Engineer: What surface does the binder cover on this STAS/SEC14 domain-containing protein from Gammaproteobacteria?

Analyst: An exposed strand edge and a largely hydrophobic stretch of helices. All structures and binding effects here are computed, and experiments would be needed to confirm them.

Engineer: The target sequence is: MGEVVKFRRPKKPSSTLELLVESWGEGDQALEQDIREQCGALLEQYSALPALSLQLPVVEQLSPHEQSQLADALQTQIRQWASDWHSRMLFEVLGAEILRLRELHGYGALPGQRR

The starting design, a 73-residue minibinder, is: DKIITLHIDENGRVYVDGDSNSKLAKFIYAVARAEVELVKEAMKSLDDKEIVKEMEEFFKSPEGQEFIERLAQ

This is the structural model for those sequences.
Amino acid sequence: MGEVVKFRRPKKPSSTLELLVESWGEGDQALEQDIREQCGALLEQYSALPALSLQLPVVEQLSPHEQSQLADALQTQIRQWASDWHSRMLFEVLGAEILRLRELHGYGALPGQRR
Amino acid sequence: DKIITLHIDENGRVYVDGDSNSKLAKFIYAVARAEVELVKEAMKSLDDKEIVKEMEEFFKSPEGQEFIERLAQ
């Protein structure tokens, strides 16, 4: 009986897209539709993390301290790999597309800005 | 000598090649599996207002301004 966790967010992926539309769309229905179509496709395309492969030297015996150091290093590398992907997806892909669409519709780089 | 290769695929599945049945391989698998789940959960939590805020902060930063200048060309 798992009804105890009713406080989970019920809606998924579309909330990110609608926040982008609200923040960058200027209330301009043509721009908002372009953001939904183009950035929605990009969000789907970049929703998965890229594959990662790490080669590790084999050490037959690790002390508890060495095991802790290895775990920290692995966690750090995995975290960094995901962070790098998130930054590239967010800024170089989504951000670039939003700015391109805004320019096509007569807006500047920052919310409220006209060109 | 023996080499252990850790793989994380595009679906977030973790597996280990090489000496996969060793105590070390099982330890690496457990650590990586747990961290991938934390990363996936953290990525989901950025679906709300955090993404918009991060974009605004980036575009105001020196790095963001250089990026905008490159796009204007």

How do they meet?

Analyst: The binder's first strand pairs with target Leu52, Leu54 and Leu56 through backbone hydrogen bonds. Its first helix follows the target helix bearing Leu74 and Arg79, while its second and third cover the area around target Trp24, Leu90 and Leu99. Each round is compared with the running best, initially this design.

Engineer: So if I introduce L24M+I28V, does binding go down?

Analyst: No, it is predicted to go up, and this becomes the running best. In the binder's first helix, Leu24 only grazes the target, whereas Met24 settles against target Val58, Val59 and Leu62. Binder Val28 keeps isoleucine's contacts with target Leu56 and Leu74. Methionine's flexible reach may help, but the swaps share the credit.

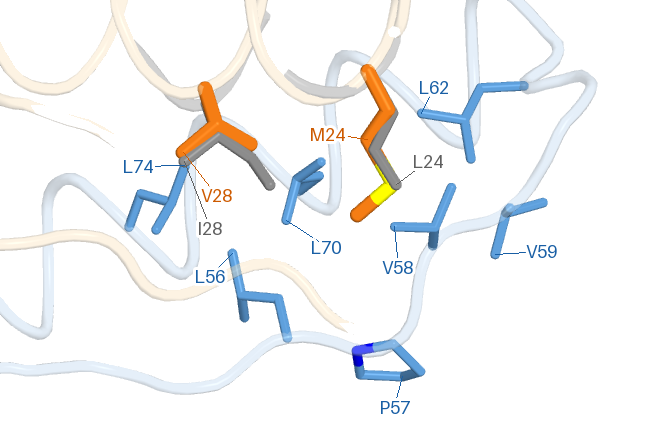
L24M+I28V near target Leu56, Val58, Val59, Leu62 and Leu74, with the old binder laid onto the new pose, old side chains gray, new ones orange and target residues blue. The close-ups each come from a single predicted structure, whose polar contacts are dashed; the discussion ignores those that don't recur across predictions.

Engineer: With D48A+M55L, does the binder become less sticky toward the target?

Analyst: No, it is predicted to become stickier, and both swaps carry forward. In the binder's second helix, Ala48 still touches target Thr16 but lacks aspartate's hydrogen bond to it. Binder Leu55 meets target Trp24 and Leu90, where methionine met Leu20, Leu90 and Leu94. Leucine may fit this hydrophobic site more snugly, though its effect is not isolated.

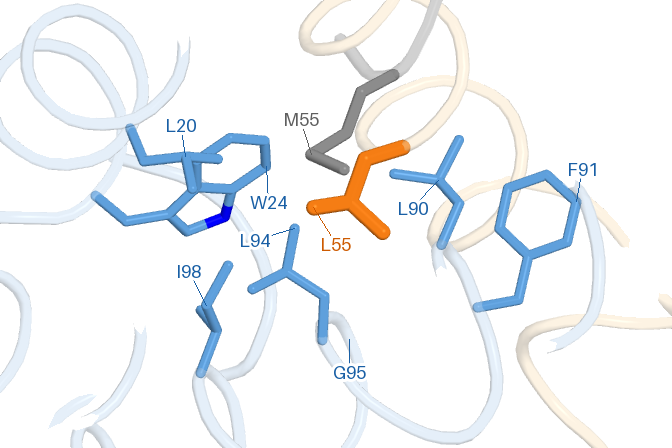
M55L among target Leu20, Trp24, Leu90 and Leu94.

Engineer: Predict the outcome of I3Y on complex formation.

Analyst: It is predicted to be about unaffected, so the running best stays. On the binder's strand, Ile3 only brushes the target, while Tyr3 lies against target Gln55, Leu56 and Pro57. Binder Thr5 loses target Gln55, so the ring may merely trade one contact for another.

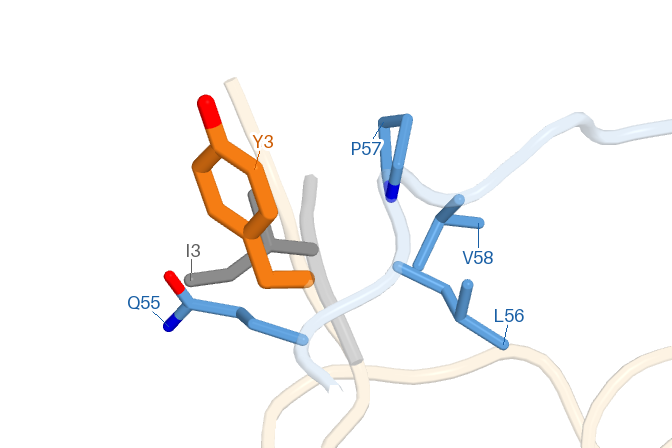
I3Y beside target Gln55, Leu56 and Pro57.

Engineer: If I introduce D9Y+L55H, does binding go down?

Analyst: Yes, predicted binding drops, and neither swap is kept. Binder position 9, on the strand, goes from grazing target Ala51 to no lasting contact. Binder His55 hydrogen-bonds to the backbone of target Leu90 and touches Phe91, but leaves Trp24. A polar ring may suit this greasy site poorly.

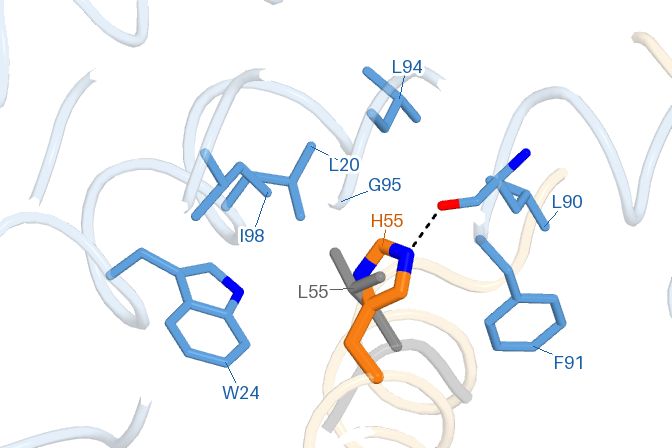
L55H near target Trp24, Leu90 and Phe91.

Engineer: With L55Y+L71G, is the binder less sticky?

Analyst: Yes, the prediction is less sticky, so both are set aside. Binder Tyr55 reaches target Leu20, Phe91, Leu94 and Ile98 and hydrogen-bonds to the Leu90 backbone, yet loses Trp24. In the binder's third helix, Gly71 gives up leucine's contact with target Ala96, and glycine tends to loosen helices. Either swap could be responsible.

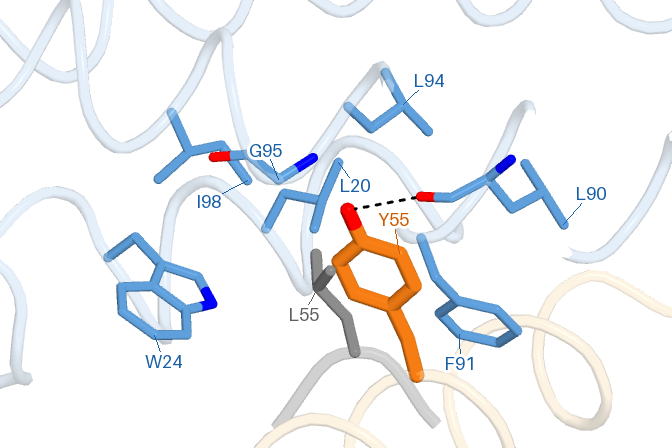
L55Y among target Leu20, Trp24, Leu90, Phe91, Leu94 and Ile98.

Engineer: What does L6K+E54D do to complex formation?

Analyst: It is predicted to be strongly disfavoured, and the pair is discarded. The variant has no reliable placement, so its contacts are unknown. Binder Leu6 normally pairs with and rests against target Leu54, while binder Glu54, in the second helix, hydrogen-bonds to target His86. Lysine might bury a charge, and the shorter aspartate might not reach.

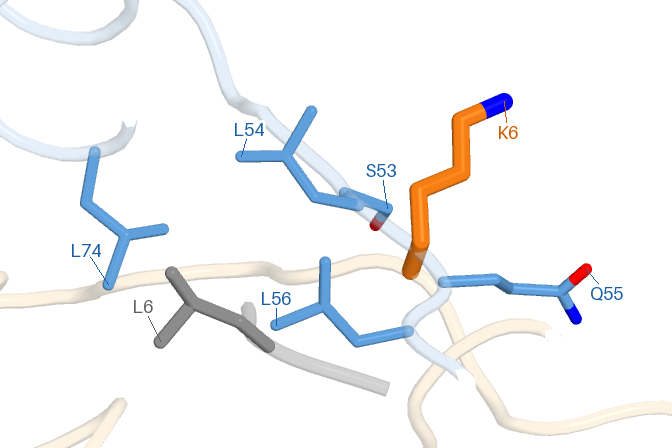
L6K near target Leu54, Leu56 and Leu74, with the variant laid onto the earlier design's pose.

Engineer: If I introduce L6F+E35D, does binding go down?

Analyst: Yes, it drops in the prediction, and the running best stands. Binder Phe6 preserves the strand pairing and adds target Leu74. In the binder's first helix, Asp35 retains target Gln75 and Ile78 but loses glutamate's salt bridge to Arg79. The shorter acid is a plausible cause, though the bulkier ring could contribute.

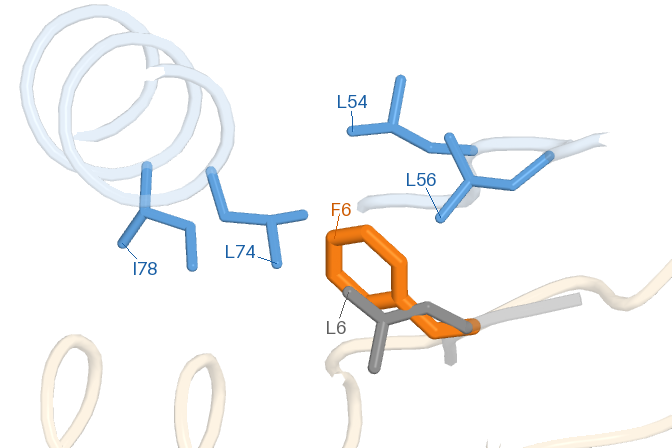
L6F beside target Leu54, Leu56, Leu74 and Ile78.

Engineer: Does F59R make the binder less sticky?

Analyst: Yes, it is expected to be less sticky, so phenylalanine stays. In the binder's second helix, Phe59 lies against target Trp24, Gly95 and Leu99. Arginine keeps Trp24 and finds Leu110, but abandons the others. A flexible, charged chain probably fills this nonpolar space less well than a ring.

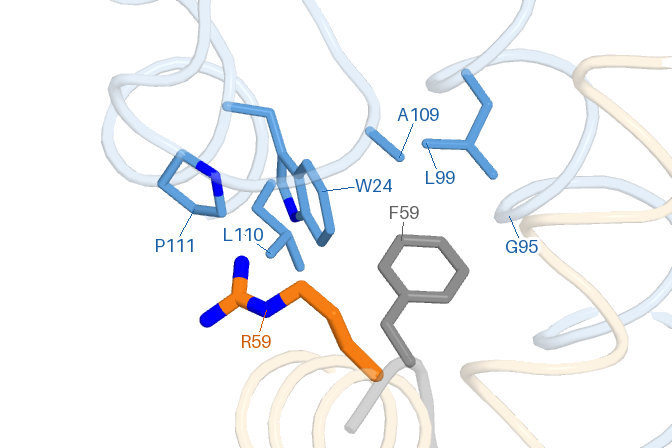
F59R among target Trp24, Gly95, Leu99 and Leu110.

Engineer: Predict the outcome of L38Q+K49H.

Analyst: Complex formation is predicted to be essentially unaffected, and neither is adopted. Binder position 38, in the first helix, has no persistent target contact either way. In the second helix, binder His49 touches target Leu19 as lysine does, which suggests some tolerance there.

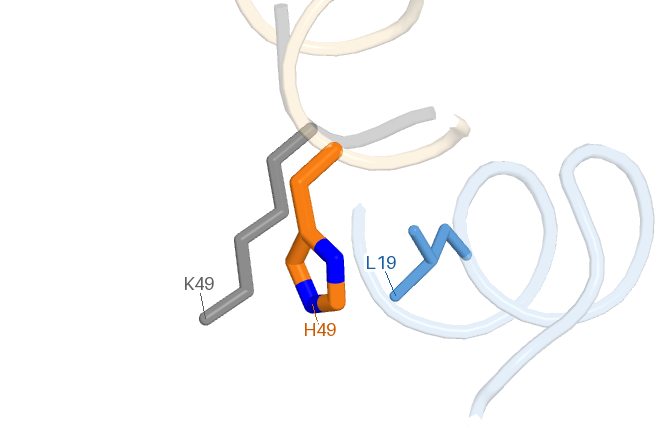
K49H beside target Leu19.

Engineer: If I introduce M24L+F27L, does binding go down?

Analyst: Yes, modelled binding drops, so both are rejected. Binder Leu24 keeps target Val58 but loses Val59 and Leu62. A turn along the helix, binder Leu27 keeps target Gln67 and Leu70 but loses Ala71. Thinner hydrophobic coverage at either position could explain it.

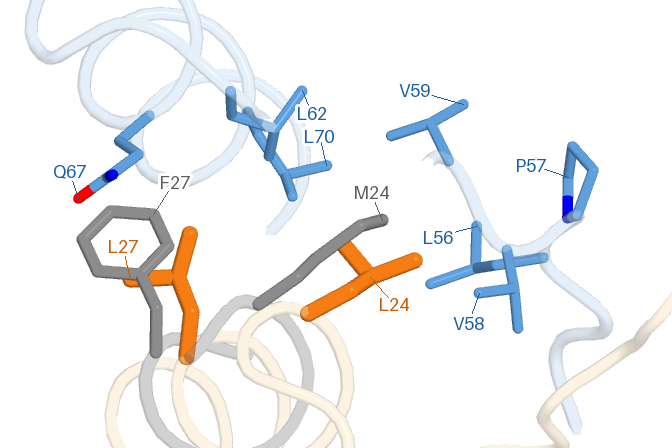
M24L+F27L near target Val58, Val59, Leu62, Gln67 and Leu70.

Engineer: With I8V+D19W, is the binder less sticky?

Analyst: No, it is predicted to be about equally sticky, leaving the running best unchanged. On the binder's strand, Val8 keeps target Leu52 and Trp81 but no longer reaches Ile78. In a binder loop, Trp19 leans on target Val58, which aspartate only skims. The effects may cancel, or both may be small.

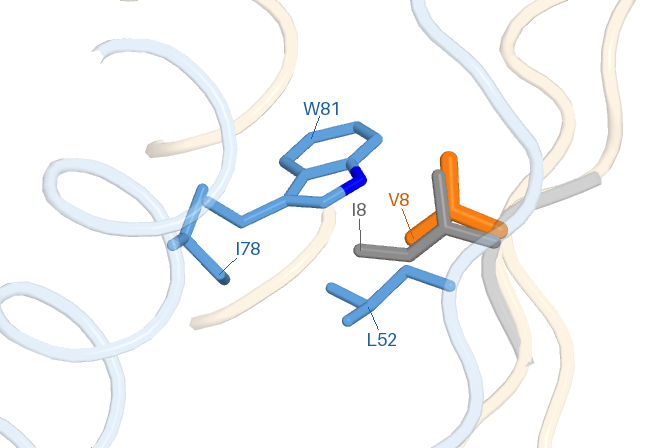
I8V beside target Leu52, Ile78 and Trp81.

Engineer: How does L6P+L55I affect complex formation?

Analyst: It is predicted to be disfavoured, and neither carries forward. Binder Pro6 retains a backbone hydrogen bond with target Leu54 and adds contact with Leu56, while binder Ile55 meets target Trp24 and Leu90 as leucine does. Those contacts don't explain the decline. Proline may strain the strand, or isoleucine's branching may suit the helix less.

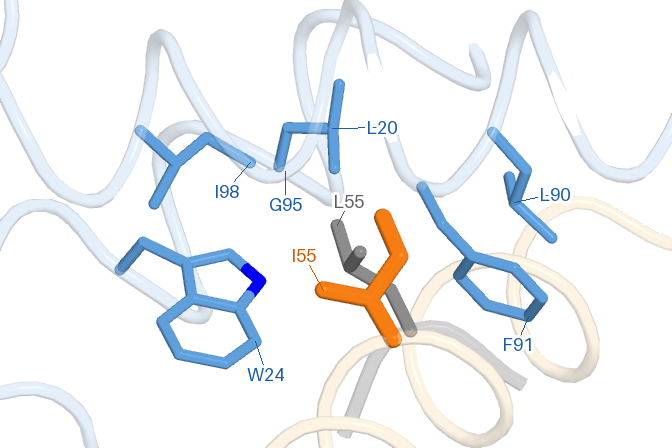
L55I near target Trp24, Leu90 and Phe91.

Engineer: If I introduce L38S+I68K, does binding go down?

Analyst: Yes, computed binding falls, so the running best holds. Binder position 38 again stays clear of the target. In the binder's third helix, Lys68 keeps target Ala109 but loses isoleucine's contact with Leu99. Charge may be unwelcome there, although serine could also weaken the first helix.

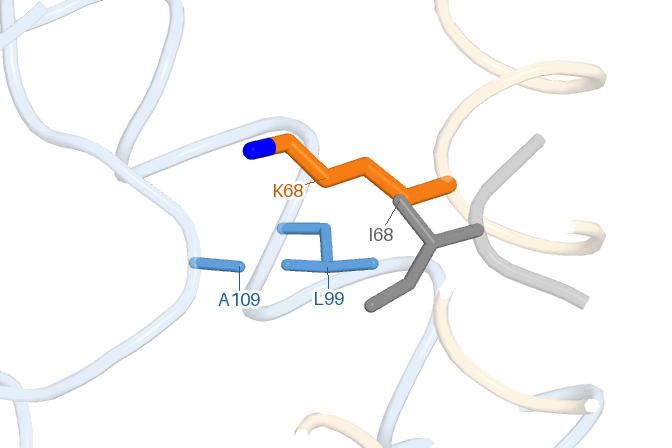
I68K beside target Leu99 and Ala109.

Engineer: Does M24L+L55M leave the binder less sticky?

Analyst: Yes, less sticky by prediction, and these reversions are not kept. Binder Leu24 again loses target Val59 and Leu62. Binder Met55 touches target Leu20, Leu90 and Phe91 but leaves Trp24. This fits the earlier gains, without showing which position matters more.

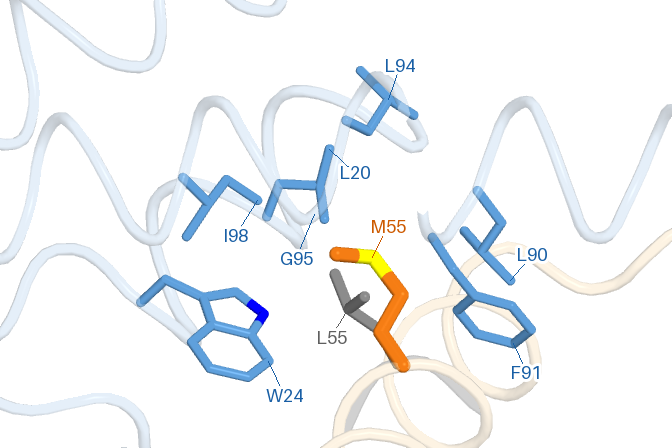
L55M among target Leu20, Trp24, Leu90 and Phe91.

Engineer: Predict the outcome of A48P.

Analyst: Complex formation is predicted to be favoured, giving a new running best. Binder Pro48 touches target Ser15 as well as Thr16, which alanine already meets. It sits near the start of the second helix, where proline is often comfortable, so its ring may steady the helix while adding contact.

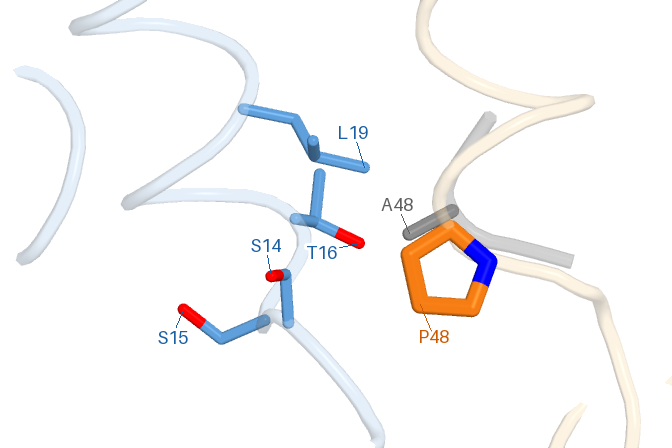
A48P beside target Ser15, Thr16 and Leu19.

Engineer: If I introduce L55W, does binding go down?

Analyst: Yes, it is predicted to drop, so leucine remains. Binder Trp55 keeps target Trp24, Leu90 and Phe91, adds Leu20, Leu94, Gly95 and Ile98, and hydrogen-bonds to the Leu90 backbone. However, binder Val52 loses target Leu20, and binder Val36 loses target Ile78. The large ring may displace other parts of the interface, so more contact need not mean a better fit.

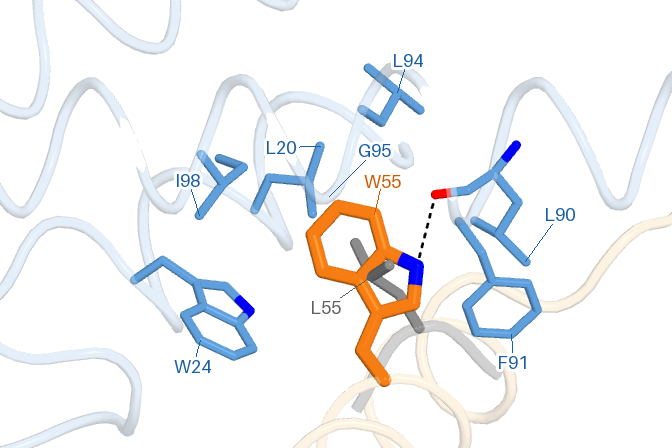
L55W among target Leu20, Trp24, Leu90, Phe91, Leu94 and Ile98.

Engineer: With E35V, is the binder less sticky?

Analyst: Yes, it is modelled as less sticky, and glutamate stays. Binder Val35 still meets target Gln75 and Ile78 but cannot form the salt bridge to Arg79. Together with the aspartate variant, this suggests the position needs both negative charge and reach.

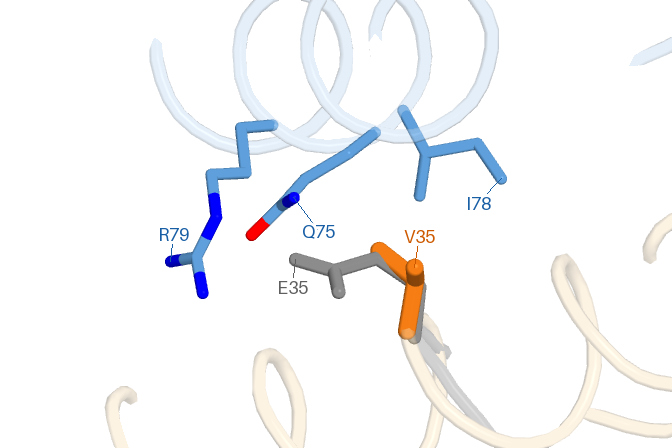
E35V near target Gln75, Ile78 and Arg79.

Engineer: What is the outcome of F59D+I68F?

Analyst: Complex formation is predicted to be heavily disfavoured, so neither is retained. Binder Asp59 loses target Trp24, Gly95 and Leu99 and only brushes Leu110. Binder Phe68 keeps target Leu99 but loses Ala109. Replacing the ring at 59 with a charge probably hurts, as with arginine, though Phe68 may add to the cost.

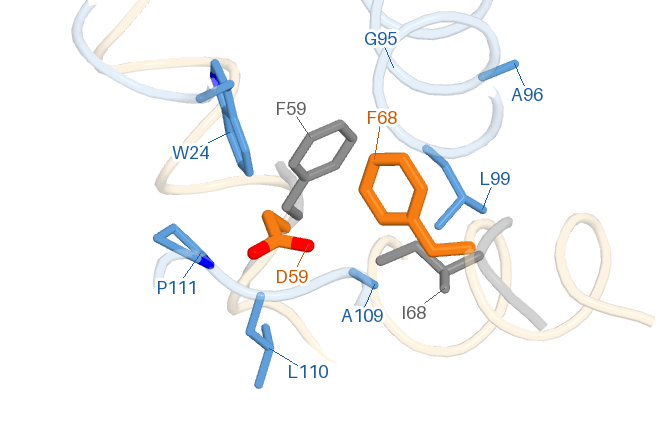
F59D+I68F among target Trp24, Gly95, Leu99, Ala109 and Leu110.

Engineer: If I introduce E56D, does binding go down?

Analyst: No, predicted binding holds about steady, and the running best stays. In the binder's second helix, Asp56 still touches target Trp24 but loses glutamate's hydrogen bond to Ser23. That bond appears to contribute little.

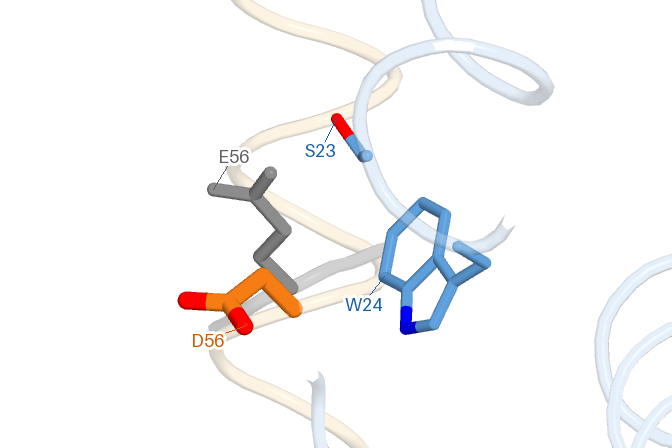
E56D beside target Ser23 and Trp24.

Engineer: Which design is best overall?

Analyst: The one from round 15, carrying L24M+I28V+D48P+M55L relative to the start. It is predicted to bind far better than the starting design, with a confidently modelled interface.

Its sequence is: DKIITLHIDENGRVYVDGDSNSKMAKFVYAVARAEVELVKEAMKSLDPKEIVKELEEFFKSPEGQEFIERLAQ

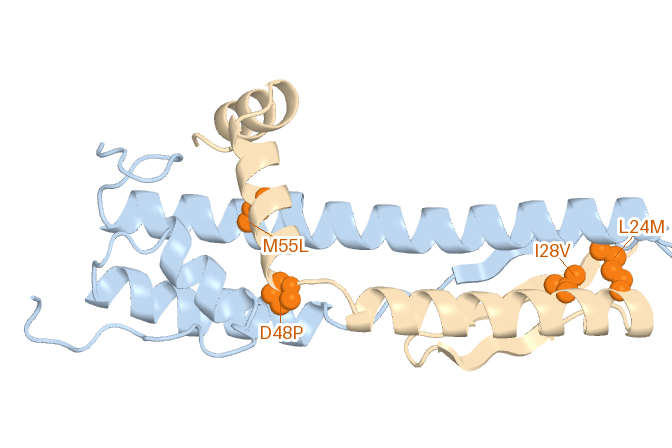
The whole final complex, with the target pale blue, the binder pale orange and side chains that differ from the start as orange spheres.

Engineer: What does this target want from a binder?

Analyst: The predictions favour a strand that pairs with target Leu52, Leu54 and Leu56, using hydrophobic residues at binder positions 4, 6 and 8. Along the binder's first helix, they favour Met24 against target Val58 and Val59, Phe27 and Val28 over the neighbouring nonpolar surface, and Glu35 reaching target Arg79.

Further along, they favour binder Pro48 by target Ser15 and Thr16, a medium-sized Leu55 between target Trp24 and Leu90, an aromatic Phe59 by target Trp24 and Leu99, and a hydrophobic Ile68 by target Leu99 and Ala109. The support is clearest at binder positions 35, 48, 55 and 59, where single swaps isolate an effect. Positions 3, 49 and 56 tolerate the alternatives tried.

The predictions argue against losing the salt bridge at binder position 35, putting a bulky ring at 55, or placing a charge at 59. Paired swaps suggest the same caution about charge at 6 and 68.